A binder for this site has to solve two chemical problems at once. The surface offers a patch of greasy side chains, which reward close, nonpolar contact, but acidic residues sit right beside it, along with polar groups that want a charged or hydrogen-bonding partner. The target is a glucosaminidase domain-containing protein from Dielma fastidiosa, and the sequence shown may be only one domain of it. The binder is a minibinder of 87 residues. No laboratory measurements inform what follows: the structures and the binding outcomes are all computational predictions.

Target sequence: MTNSGVDAPVDQVITPYDKIECFIVEKGLSLSIPNFYILALDYEIDPAFALATWILETGWGKDEGWQTRNNPGGIKCGETYCAFASKDEGLAMMFYTLHQYTHGLISWIGTKTTISEIRNTWNPASDDSTQIYQLMKEIIKS

Starting binder sequence: DERELYEALDRLEDAFDSGDEEAEEDALEELEELLKRAPDLSRKVRIALALILALYGDGRSPDAKEAVRLVKRIMERAMKEEEERRR

The two are predicted to dock like this:
């Protein structure tokens, strides 16, 4: 595998389904695998990057934001975190946010396409792009 | 040609709903032939269709059915956007 580092784009590579499935099953993650993968295809995000993001944002699926609020993207509704009606809806919103970054749909943010660009926009207080990259490597190896 | 592919997926979904294995196999053969003739398909659609075929071949029909439904939604949105662009 080539080592692309944190400057790798998140919208160019499509990690194969079997690697995503193998990792989710091996780690016992609470995700619908076909739905997760097809959302990634639909919003044009590398499923490995999306999975790493989900892992970090939800604490491997154990965070209250995922378990009770169905909000893996940490999306705010006013001053509080949104609660979505279903896990599928919350995932779609997470992917939509990533899609907005890669397509420049938020004018004051602009277009963000690399691991580091997206993570520094998503979490400006703490640079977690290396952690995301390391998780992606583990996903791709599986 | 996307309409023809969409209709093939619709027939496959109907076959899954009915449980008619022969209809499933016929619809999958139709889908495979359309994939050979339609090199213009977007990358995401091509990968999603290959996934449907792989899941079915592995005996994972419920997962294949879910994937068919989701791919149909992707294609519906793309066809609607293309129609709006032409108006």
């Amino acid at each position: 595998m080539t080592n692309s580092g944190v400057d790798a784009p998140v919208d160019q590579v499509i990690t194969p389904y079997d690697k995503i499935e193998c990792f989710i099953v091996e780690k016992g993650l609470s995700l619908s695998i076909p739905n997760f993968y097809i959302l990634a295809l639909d919003y044009e995000i590398d499923p490995a990057f999306a999975l790493a993001t989900w892992i970090l944002e939800t604490g491997w699926g154990k965070d209250e934001g995922w378990q009770t609020r169905n909000n893996p993207g940490g999306i705010k509704c006013g001053e509080t975190y949104c609660a979505f009606a279903s896990k599928d809806e919350g995932l779609a919103m997470m992917f939509y946010t990533l899609h907005q970054y890669t397509h420049g749909l938020i004018s004051w943010i602009g277009t963000k396409t690399t691991i580091s660009e997206i993570r520094n926009t998503w979490n400006p207080a703490s640079d977690d792009s290396t952690q995301i990259y390391q998780l992606m490597k583990e996903i791709i190896k599986s | 040609d996307e309409r023809e592919l969409y209709e093939a997926l619709d027939r496959l979904e109907d076959a899954f709903d009915s449980g008619d294995e022969e209809a499933e196999e016929d619809a999958l053969e139709e889908l495979e032939e359309l994939l050979k003739r339609a090199p213009d398909l977007s990358r995401k659609v091509r990968i999603a269709l290959a996934l449907i075929l792989a899941l079915y071949g592995d005996g994972r029909s419920p997962d294949a059915k879910e994937a068919v439904r989701l791919v149909k939604r992707i294609m519906e949105r793309a066809m609607k956007e293309e129609e709006e662009r032409r108006r």

On the target, I14, Y17, I38 and L41 supply most of the greasy surface, E21, D42 and E44 supply negative charge, and P34 and N35 lie at one edge. The binder meets them mainly with two helices. From helix 3, K44 pairs with D42 and E44, I47 packs against I14 and L41, and L51 covers Y17. R43 hydrogen-bonds to the backbone of Q12. From helix 4, D63 rests on P34, L70 on I38 and I74 on D42, while R77 forms a salt bridge with D42. In the loop between these helices, R60 pairs with E21.

Each step below changes the running best, which begins as this starting design.

Step 1: positions 44, 48 and 77

Three substitutions arrive together: K to P at position 44, A to S at position 48, and R to G at position 77. In the running best, K44 packs against the target's L41, hydrogen-bonds to the backbone of D42 and forms salt bridges with D42 and E44. A48 only grazes L41, and R77 pairs with D42. What happens when both basic side chains go?

Result: the variant is predicted to be a poorer binder, so the running best stays as it is. The model offers no trustworthy placement for the new side chains. A likely reason is that two positive charges facing target acids are gone, though the three changes cannot be separated.

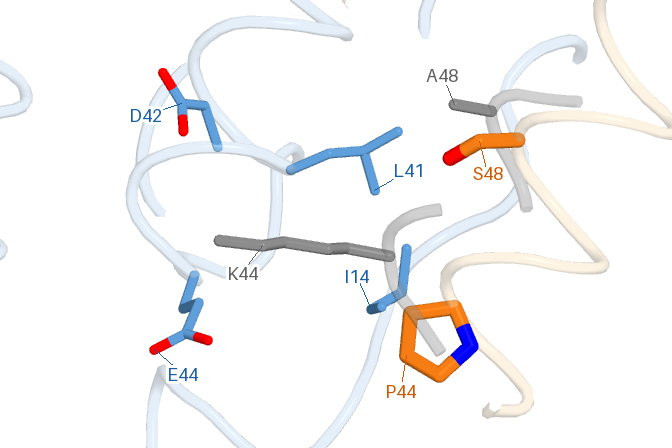
Close-up of K44P and A48S laid onto the earlier design's pose, with the old side chains gray, the new ones orange and the target's I14, L41, D42 and E44 blue. Throughout, dashed lines are the polar contacts of just the one model drawn; the text goes by what most predictions agree on, which may be fewer bonds.

Step 2: position 74

The substitution is I to F at position 74, on helix 4, where I74 packs against the target's D42. Does a larger, aromatic side chain help here?

Result: it is expected to be a stronger binder, and F74 is carried forward. F74 now packs against I38 as well as D42. Nearby, K44 gains packing on E44, and V71 gains packing on I38. The bigger nonpolar surface of phenylalanine probably lets it cover more of the greasy patch.

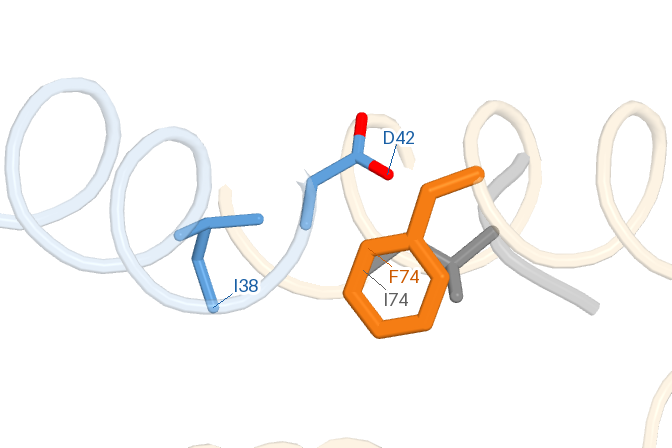
Close-up of I74F beside the target's I38 and D42.

Step 3: positions 48, 55 and 60

Three substitutions come at once: A to N at position 48, L to R at position 55, and R to K at position 60. A48 lightly touches I38 and L41, L55 packs against Y17, and R60 holds a salt bridge with E21. Can this side of the interface take more polarity if position 60 keeps its positive charge?

Result: the set is predicted to diminish binding greatly, and none of it is kept. None of the three new residues has a reliable modelled position. Putting a charge where L55 met the ring of Y17 is a plausible cost, but the shares of the three changes remain unknown.

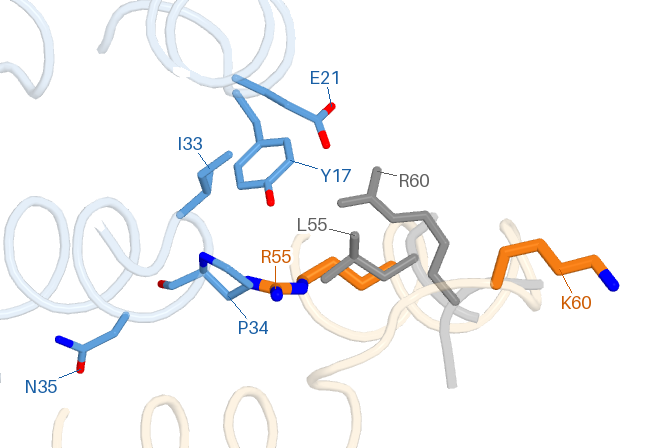
Close-up of L55R and R60K laid onto the earlier design's pose, with the target's Y17, E21, I33, P34 and N35.

Step 4: position 63

One substitution: D to L at position 63, near the start of helix 4. D63 packs against the target's P34. Since proline is largely nonpolar, would leucine suit it better?

Result: no, L63 is predicted to be highly damaging, and D63 stays. The new side chain cannot be placed with confidence. The contacts do not explain so large a loss, which is a useful caution: a greasy neighbor does not guarantee that a greasy replacement will do well.

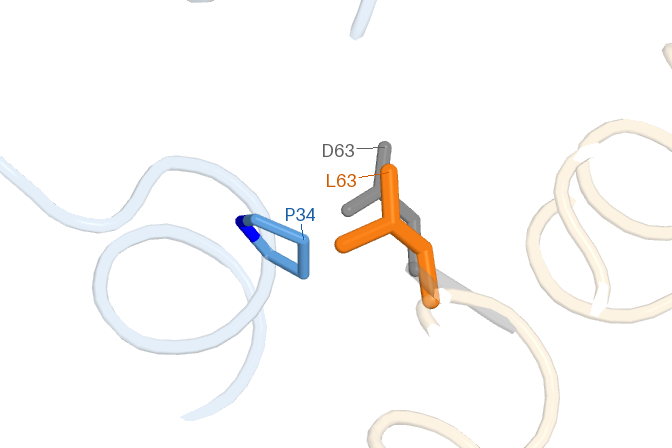
Close-up of D63L beside the target's P34.

Step 5: positions 48, 74 and 77

The substitutions are A to I at position 48, F to S at position 74, and R to Y at position 77. A48 makes light contact with I38 and L41, F74 packs against I38 and D42, and R77 pairs with D42. Could added bulk at 48 and 77 make up for a small polar residue at 74?

Result: the combination is expected to be a far weaker binder, and the running best is unchanged. No dependable pose emerges for the new residues. The loss of the large aromatic at 74 and of the positive charge at 77 may both contribute, but this step cannot divide the blame.

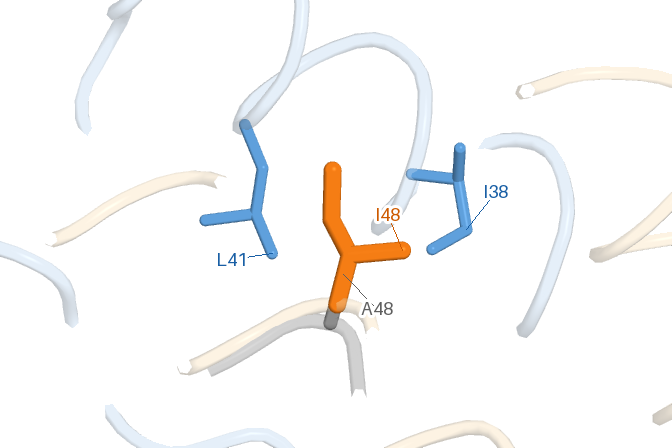
Close-up of A48I beside the target's I38 and L41.

Step 6: position 74

Here F to E at position 74 is tested alone. F74 still packs against I38 and D42. What does a negative charge do in its place?

Result: it is predicted to destabilize the complex severely, so F74 remains. The model does not settle on a position for E74. The likely trouble is twofold: glutamate gives up nonpolar surface near I38 and brings a negative charge toward D42, which is also negative.

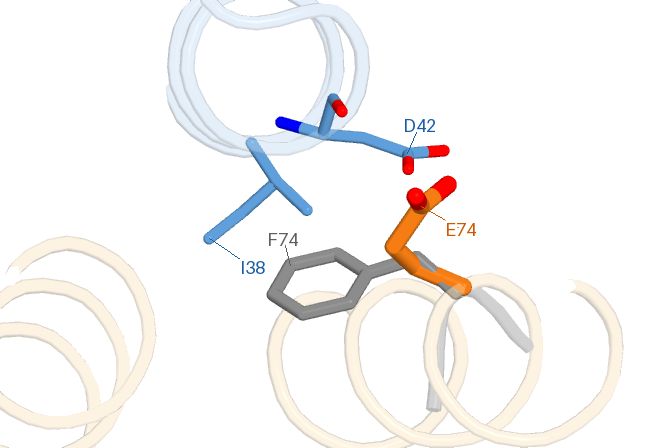
Close-up of F74E laid onto the earlier design's pose, with the target's I38 and D42.

Step 7: position 70

The substitution is L to S at position 70, in the middle of helix 4's contact face. L70 packs against N35 and I38. Is it wise to trade a large greasy side chain for a small polar one?

Result: S70 is predicted to boost binding by a large margin, and it joins the running best. S70 hydrogen-bonds to N35 while still packing against I38. Around it, E66 now packs against P34 and R73 hydrogen-bonds to N35. There are costs too: D63 comes near E21, which has the same charge, R43 loses its hydrogen bond to Q12, K44 its packing on E44, and F74 its packing on I38. A small hydroxyl-bearing residue probably suits polar N35 better than leucine does.

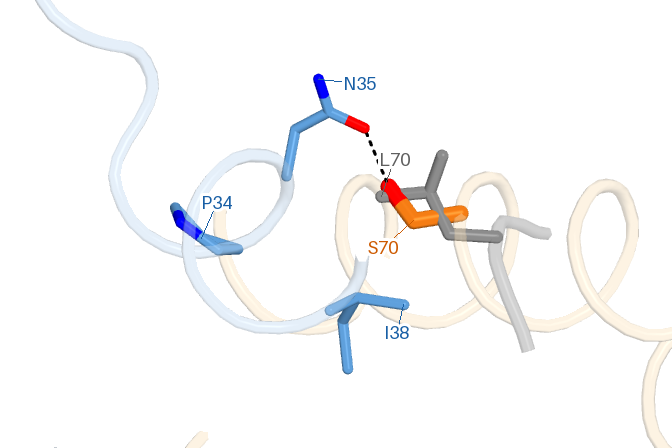
Close-up of L70S beside the target's P34, N35 and I38.

Step 8: position 74

The substitution is F to Y at position 74. In the current running best, F74 packs against D42 alone. Tyrosine keeps the aromatic ring and adds a hydroxyl. Is that a harmless change?

Result: Y74 is a much poorer predicted binder, and F74 is retained. Y74 packs against D42 just as F74 does, so the listed contacts do not account for the drop.

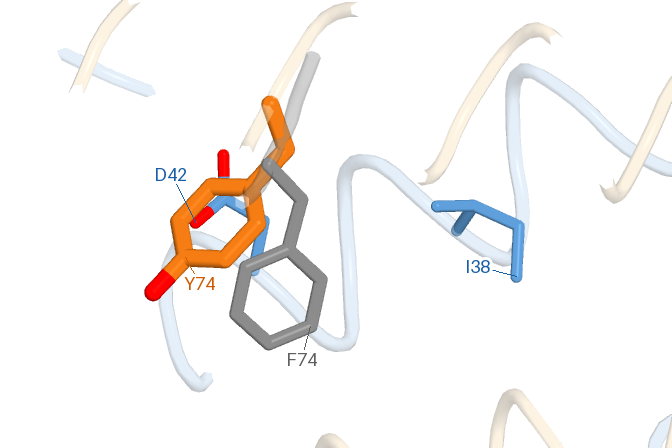
Close-up of F74Y beside the target's I38 and D42.

Step 9: positions 44 and 61

Two substitutions: K to R at position 44 and S to L at position 61. K44 packs against L41, hydrogen-bonds to the backbone of D42 and pairs with E44. S61, at the start of helix 4, has no steady contact with the target. Does exchanging one basic residue for another matter?

Result: the pair is predicted to be advantageous, and both changes are carried forward. R44 keeps the salt bridge with E44, packs against both L41 and E44, and now hydrogen-bonds to the backbone of L41 instead of D42. L61 still touches nothing steadily. Elsewhere, L51 gains packing on I38, and E66 a hydrogen bond to the backbone of N35. Arginine's broader charged group may help at 44, but L61 was not tested apart from it.

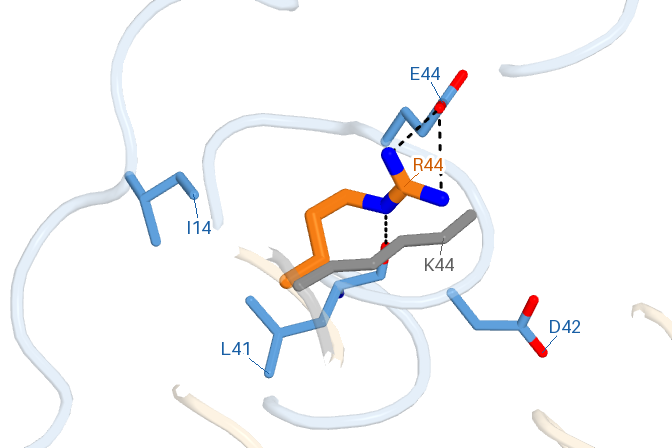
Close-up of K44R beside the target's I14, L41, D42 and E44.

Step 10: positions 40, 45 and 71

The substitutions are D to N at position 40, V to M at position 45, and V to A at position 71. D40, in a loop, and V45, on helix 3, have no steady target contact, while V71 packs against I38. What follows from trimming a side chain that touches the greasy patch?

Result: the trio is expected to be a stronger binder, and all three changes enter the running best. A71 only skims I38, but A48 and F74 now pack against it. E66 loses its hydrogen bond to the backbone of N35. Perhaps the smaller alanine makes room for these neighbors, though the gain belongs to the set.

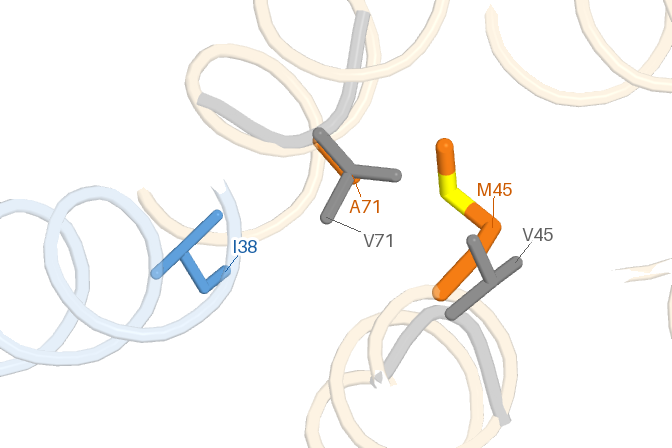
Close-up of V71A and V45M beside the target's I38.

Step 11: positions 44 and 51

Two substitutions on helix 3: R to Q at position 44 and L to N at position 51. R44 now hydrogen-bonds to the backbone of D11 and packs against I14, L41 and E44. L51 packs against Y17 and I38. Can neutral polar residues do these jobs?

Result: together they are predicted to be severely damaging, and neither is kept. Neither new side chain gets a believable placement. The changes remove a positive charge near E44 and a nonpolar contact with Y17 and I38, and either loss could matter.

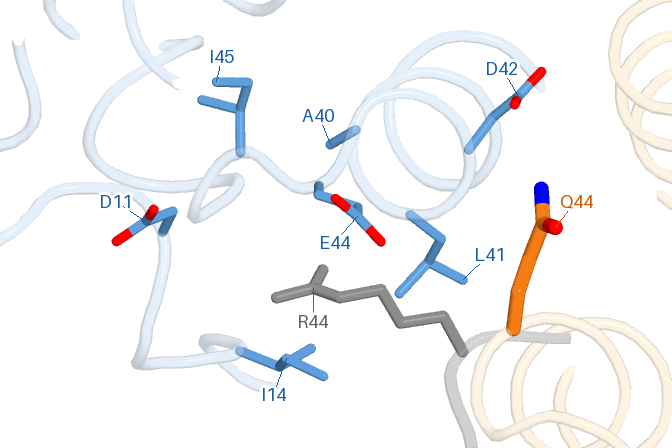
Close-up of R44Q laid onto the earlier design's pose, with the target's D11, I14, A40, L41, D42, E44 and I45.

Step 12: positions 44 and 51

R to Q at position 44 returns, this time with L to K at position 51. The old residues have the contacts just described. Does a positive charge at 51 compensate for the one removed at 44?

Result: the variant is predicted to destabilize the complex strongly, and the running best holds. Again the modelled positions are too uncertain to read. Lysine's charge is a poor match for the greasy surroundings of L51, but since Q44 is present in both pairs, neither position can be judged alone.

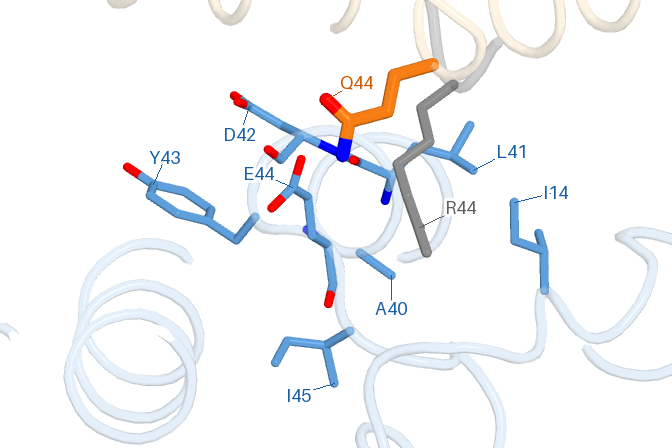
Close-up of R44Q laid onto the earlier design's pose, with the target's I14, A40, L41, D42, Y43, E44 and I45.

Step 13: position 18

The substitution is S to R at position 18, on helix 1, where S18 has no steady contact with the target. Can a new positive charge out here draw on the target's acids?

Result: it is predicted to be tolerated, with binding about the same, and S18 stays in the running best. R18 makes no steady contact either, which fits the lack of effect.

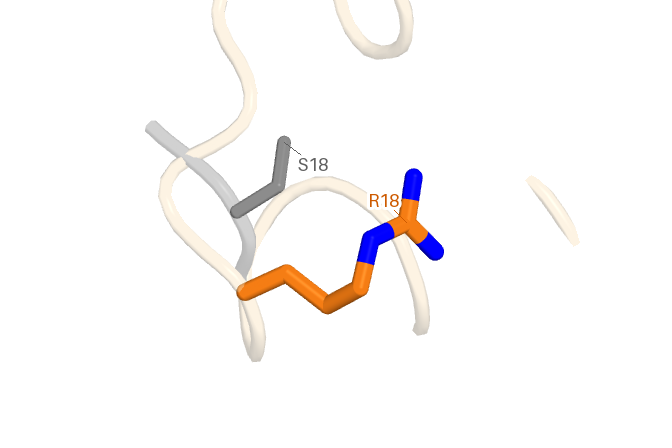
Close-up of S18R, with no target residue close enough to be drawn.

Step 14: positions 70 and 77

Two substitutions on helix 4: S to D at position 70 and R to A at position 77. S70 hydrogen-bonds to N35 and packs against I38. R77 forms a salt bridge with D42, hydrogen-bonds to its backbone, and packs against D42 and Y43. What if one residue gains a negative charge and the other loses its positive one?

Result: the pair is expected to be a far weaker binder, and it is dropped. The new residues have no clear modelled position. Losing R77's charge opposite D42 is a likely cost, but the part played by D70 cannot be isolated.

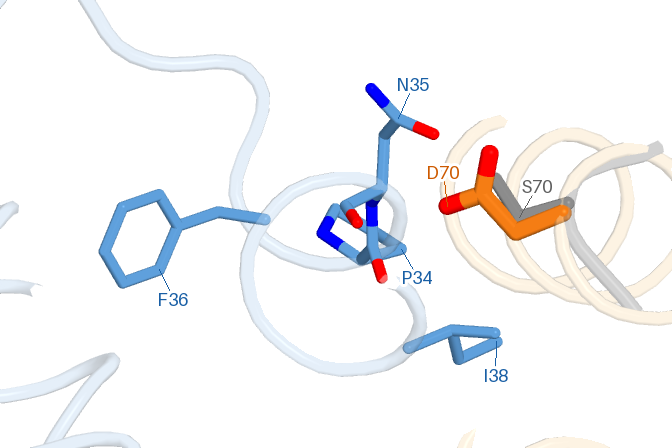
Close-up of S70D laid onto the earlier design's pose, with the target's P34, N35, F36 and I38.

Step 15: position 47

A single substitution: I to W at position 47, on helix 3. I47 packs against I14 and L41. Does a much larger aromatic residue gain more contact?

Result: W47 is predicted to diminish binding greatly, so I47 remains. Its placement is not reliable enough to interpret. Tryptophan is probably too bulky for the space isoleucine fills.

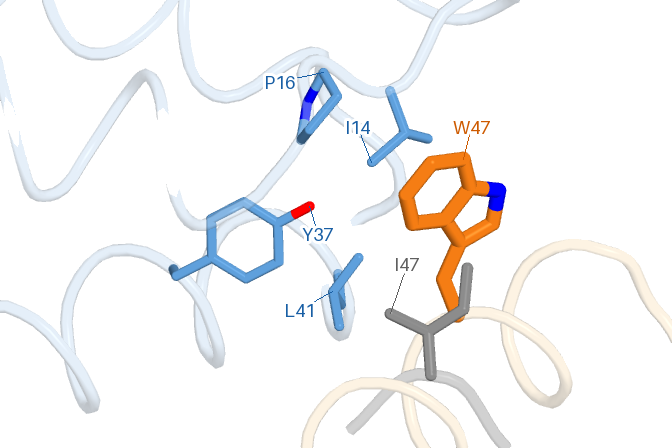
Close-up of I47W beside the target's I14, P16, Y37 and L41.

Step 16: positions 66 and 71

Two substitutions on helix 4: E to N at position 66 and A to Y at position 71. E66 hydrogen-bonds to S32 and packs against P34 and N35, while A71 lightly touches I38. Can a tyrosine at 71 earn its place?

Result: the pair is a much poorer predicted binder, and neither change is kept. N66 makes no steady contact, and Y71 packs against D42. A67 gains packing on I38, but R44 loses L41, A48 loses I38, and R73 loses its hydrogen bond to N35. The larger side chain at 71 may disturb its neighbors, and the shorter one at 66 gives up its own contacts; the two effects are not separable.

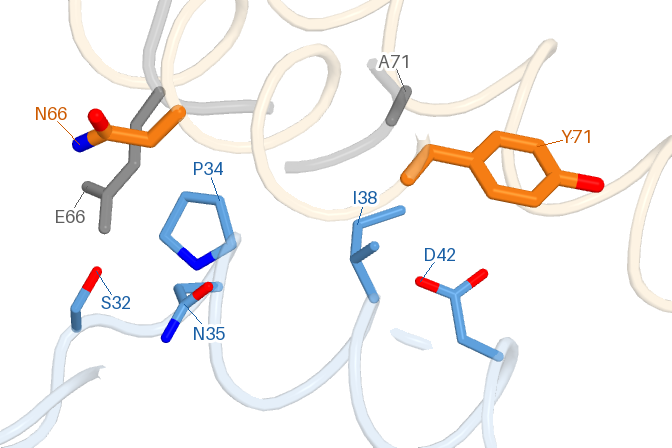
Close-up of E66N and A71Y beside the target's S32, P34, N35, I38 and D42.

What this target wants

The overall best is the running best set in step 10. It carries F74, S70, R44, L61, N40, M45 and A71, and is predicted to bind far better than the starting design.

Final binder sequence: DERELYEALDRLEDAFDSGDEEAEEDALEELEELLKRAPNLSRRMRIALALILALYGDGRLPDAKEAVRSAKRFMERAMKEEEERRR

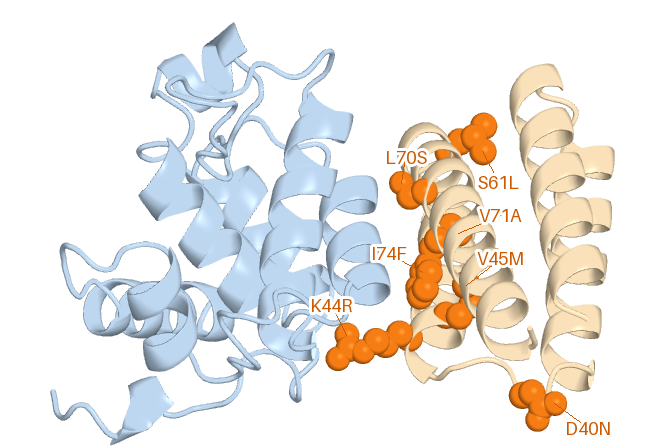
The whole final complex, with the target pale blue, the binder pale orange and the side chains that differ from the start shown as orange spheres.

The predictions favor a nonpolar core that fits closely. Position 74 wants phenylalanine: isoleucine is weaker, and glutamate and even tyrosine do much worse when tested alone. Position 47 favors isoleucine over bulky tryptophan. Leucine at 51 covers Y17 and I38, and its polar replacements fail, though only alongside a change at 44. Small alanines at 48 and 71 sit well against I38, but every test there came with other changes.

Around that core, the predictions favor positive charge facing the acids. Arginine suits 44, near E44, and 77, against D42; R60 pairs with E21. The evidence at all three comes from combined changes. At the edge near N35, a small polar serine at 70 clearly beats leucine. E66 reaches S32, and R73 reaches N35. D63 is best left alone, even though it sits near E21.

What to avoid, then, is negative charge at 74, extra bulk at 47, and the assumption that more grease is always better: leucine does poorly at both 63 and 70.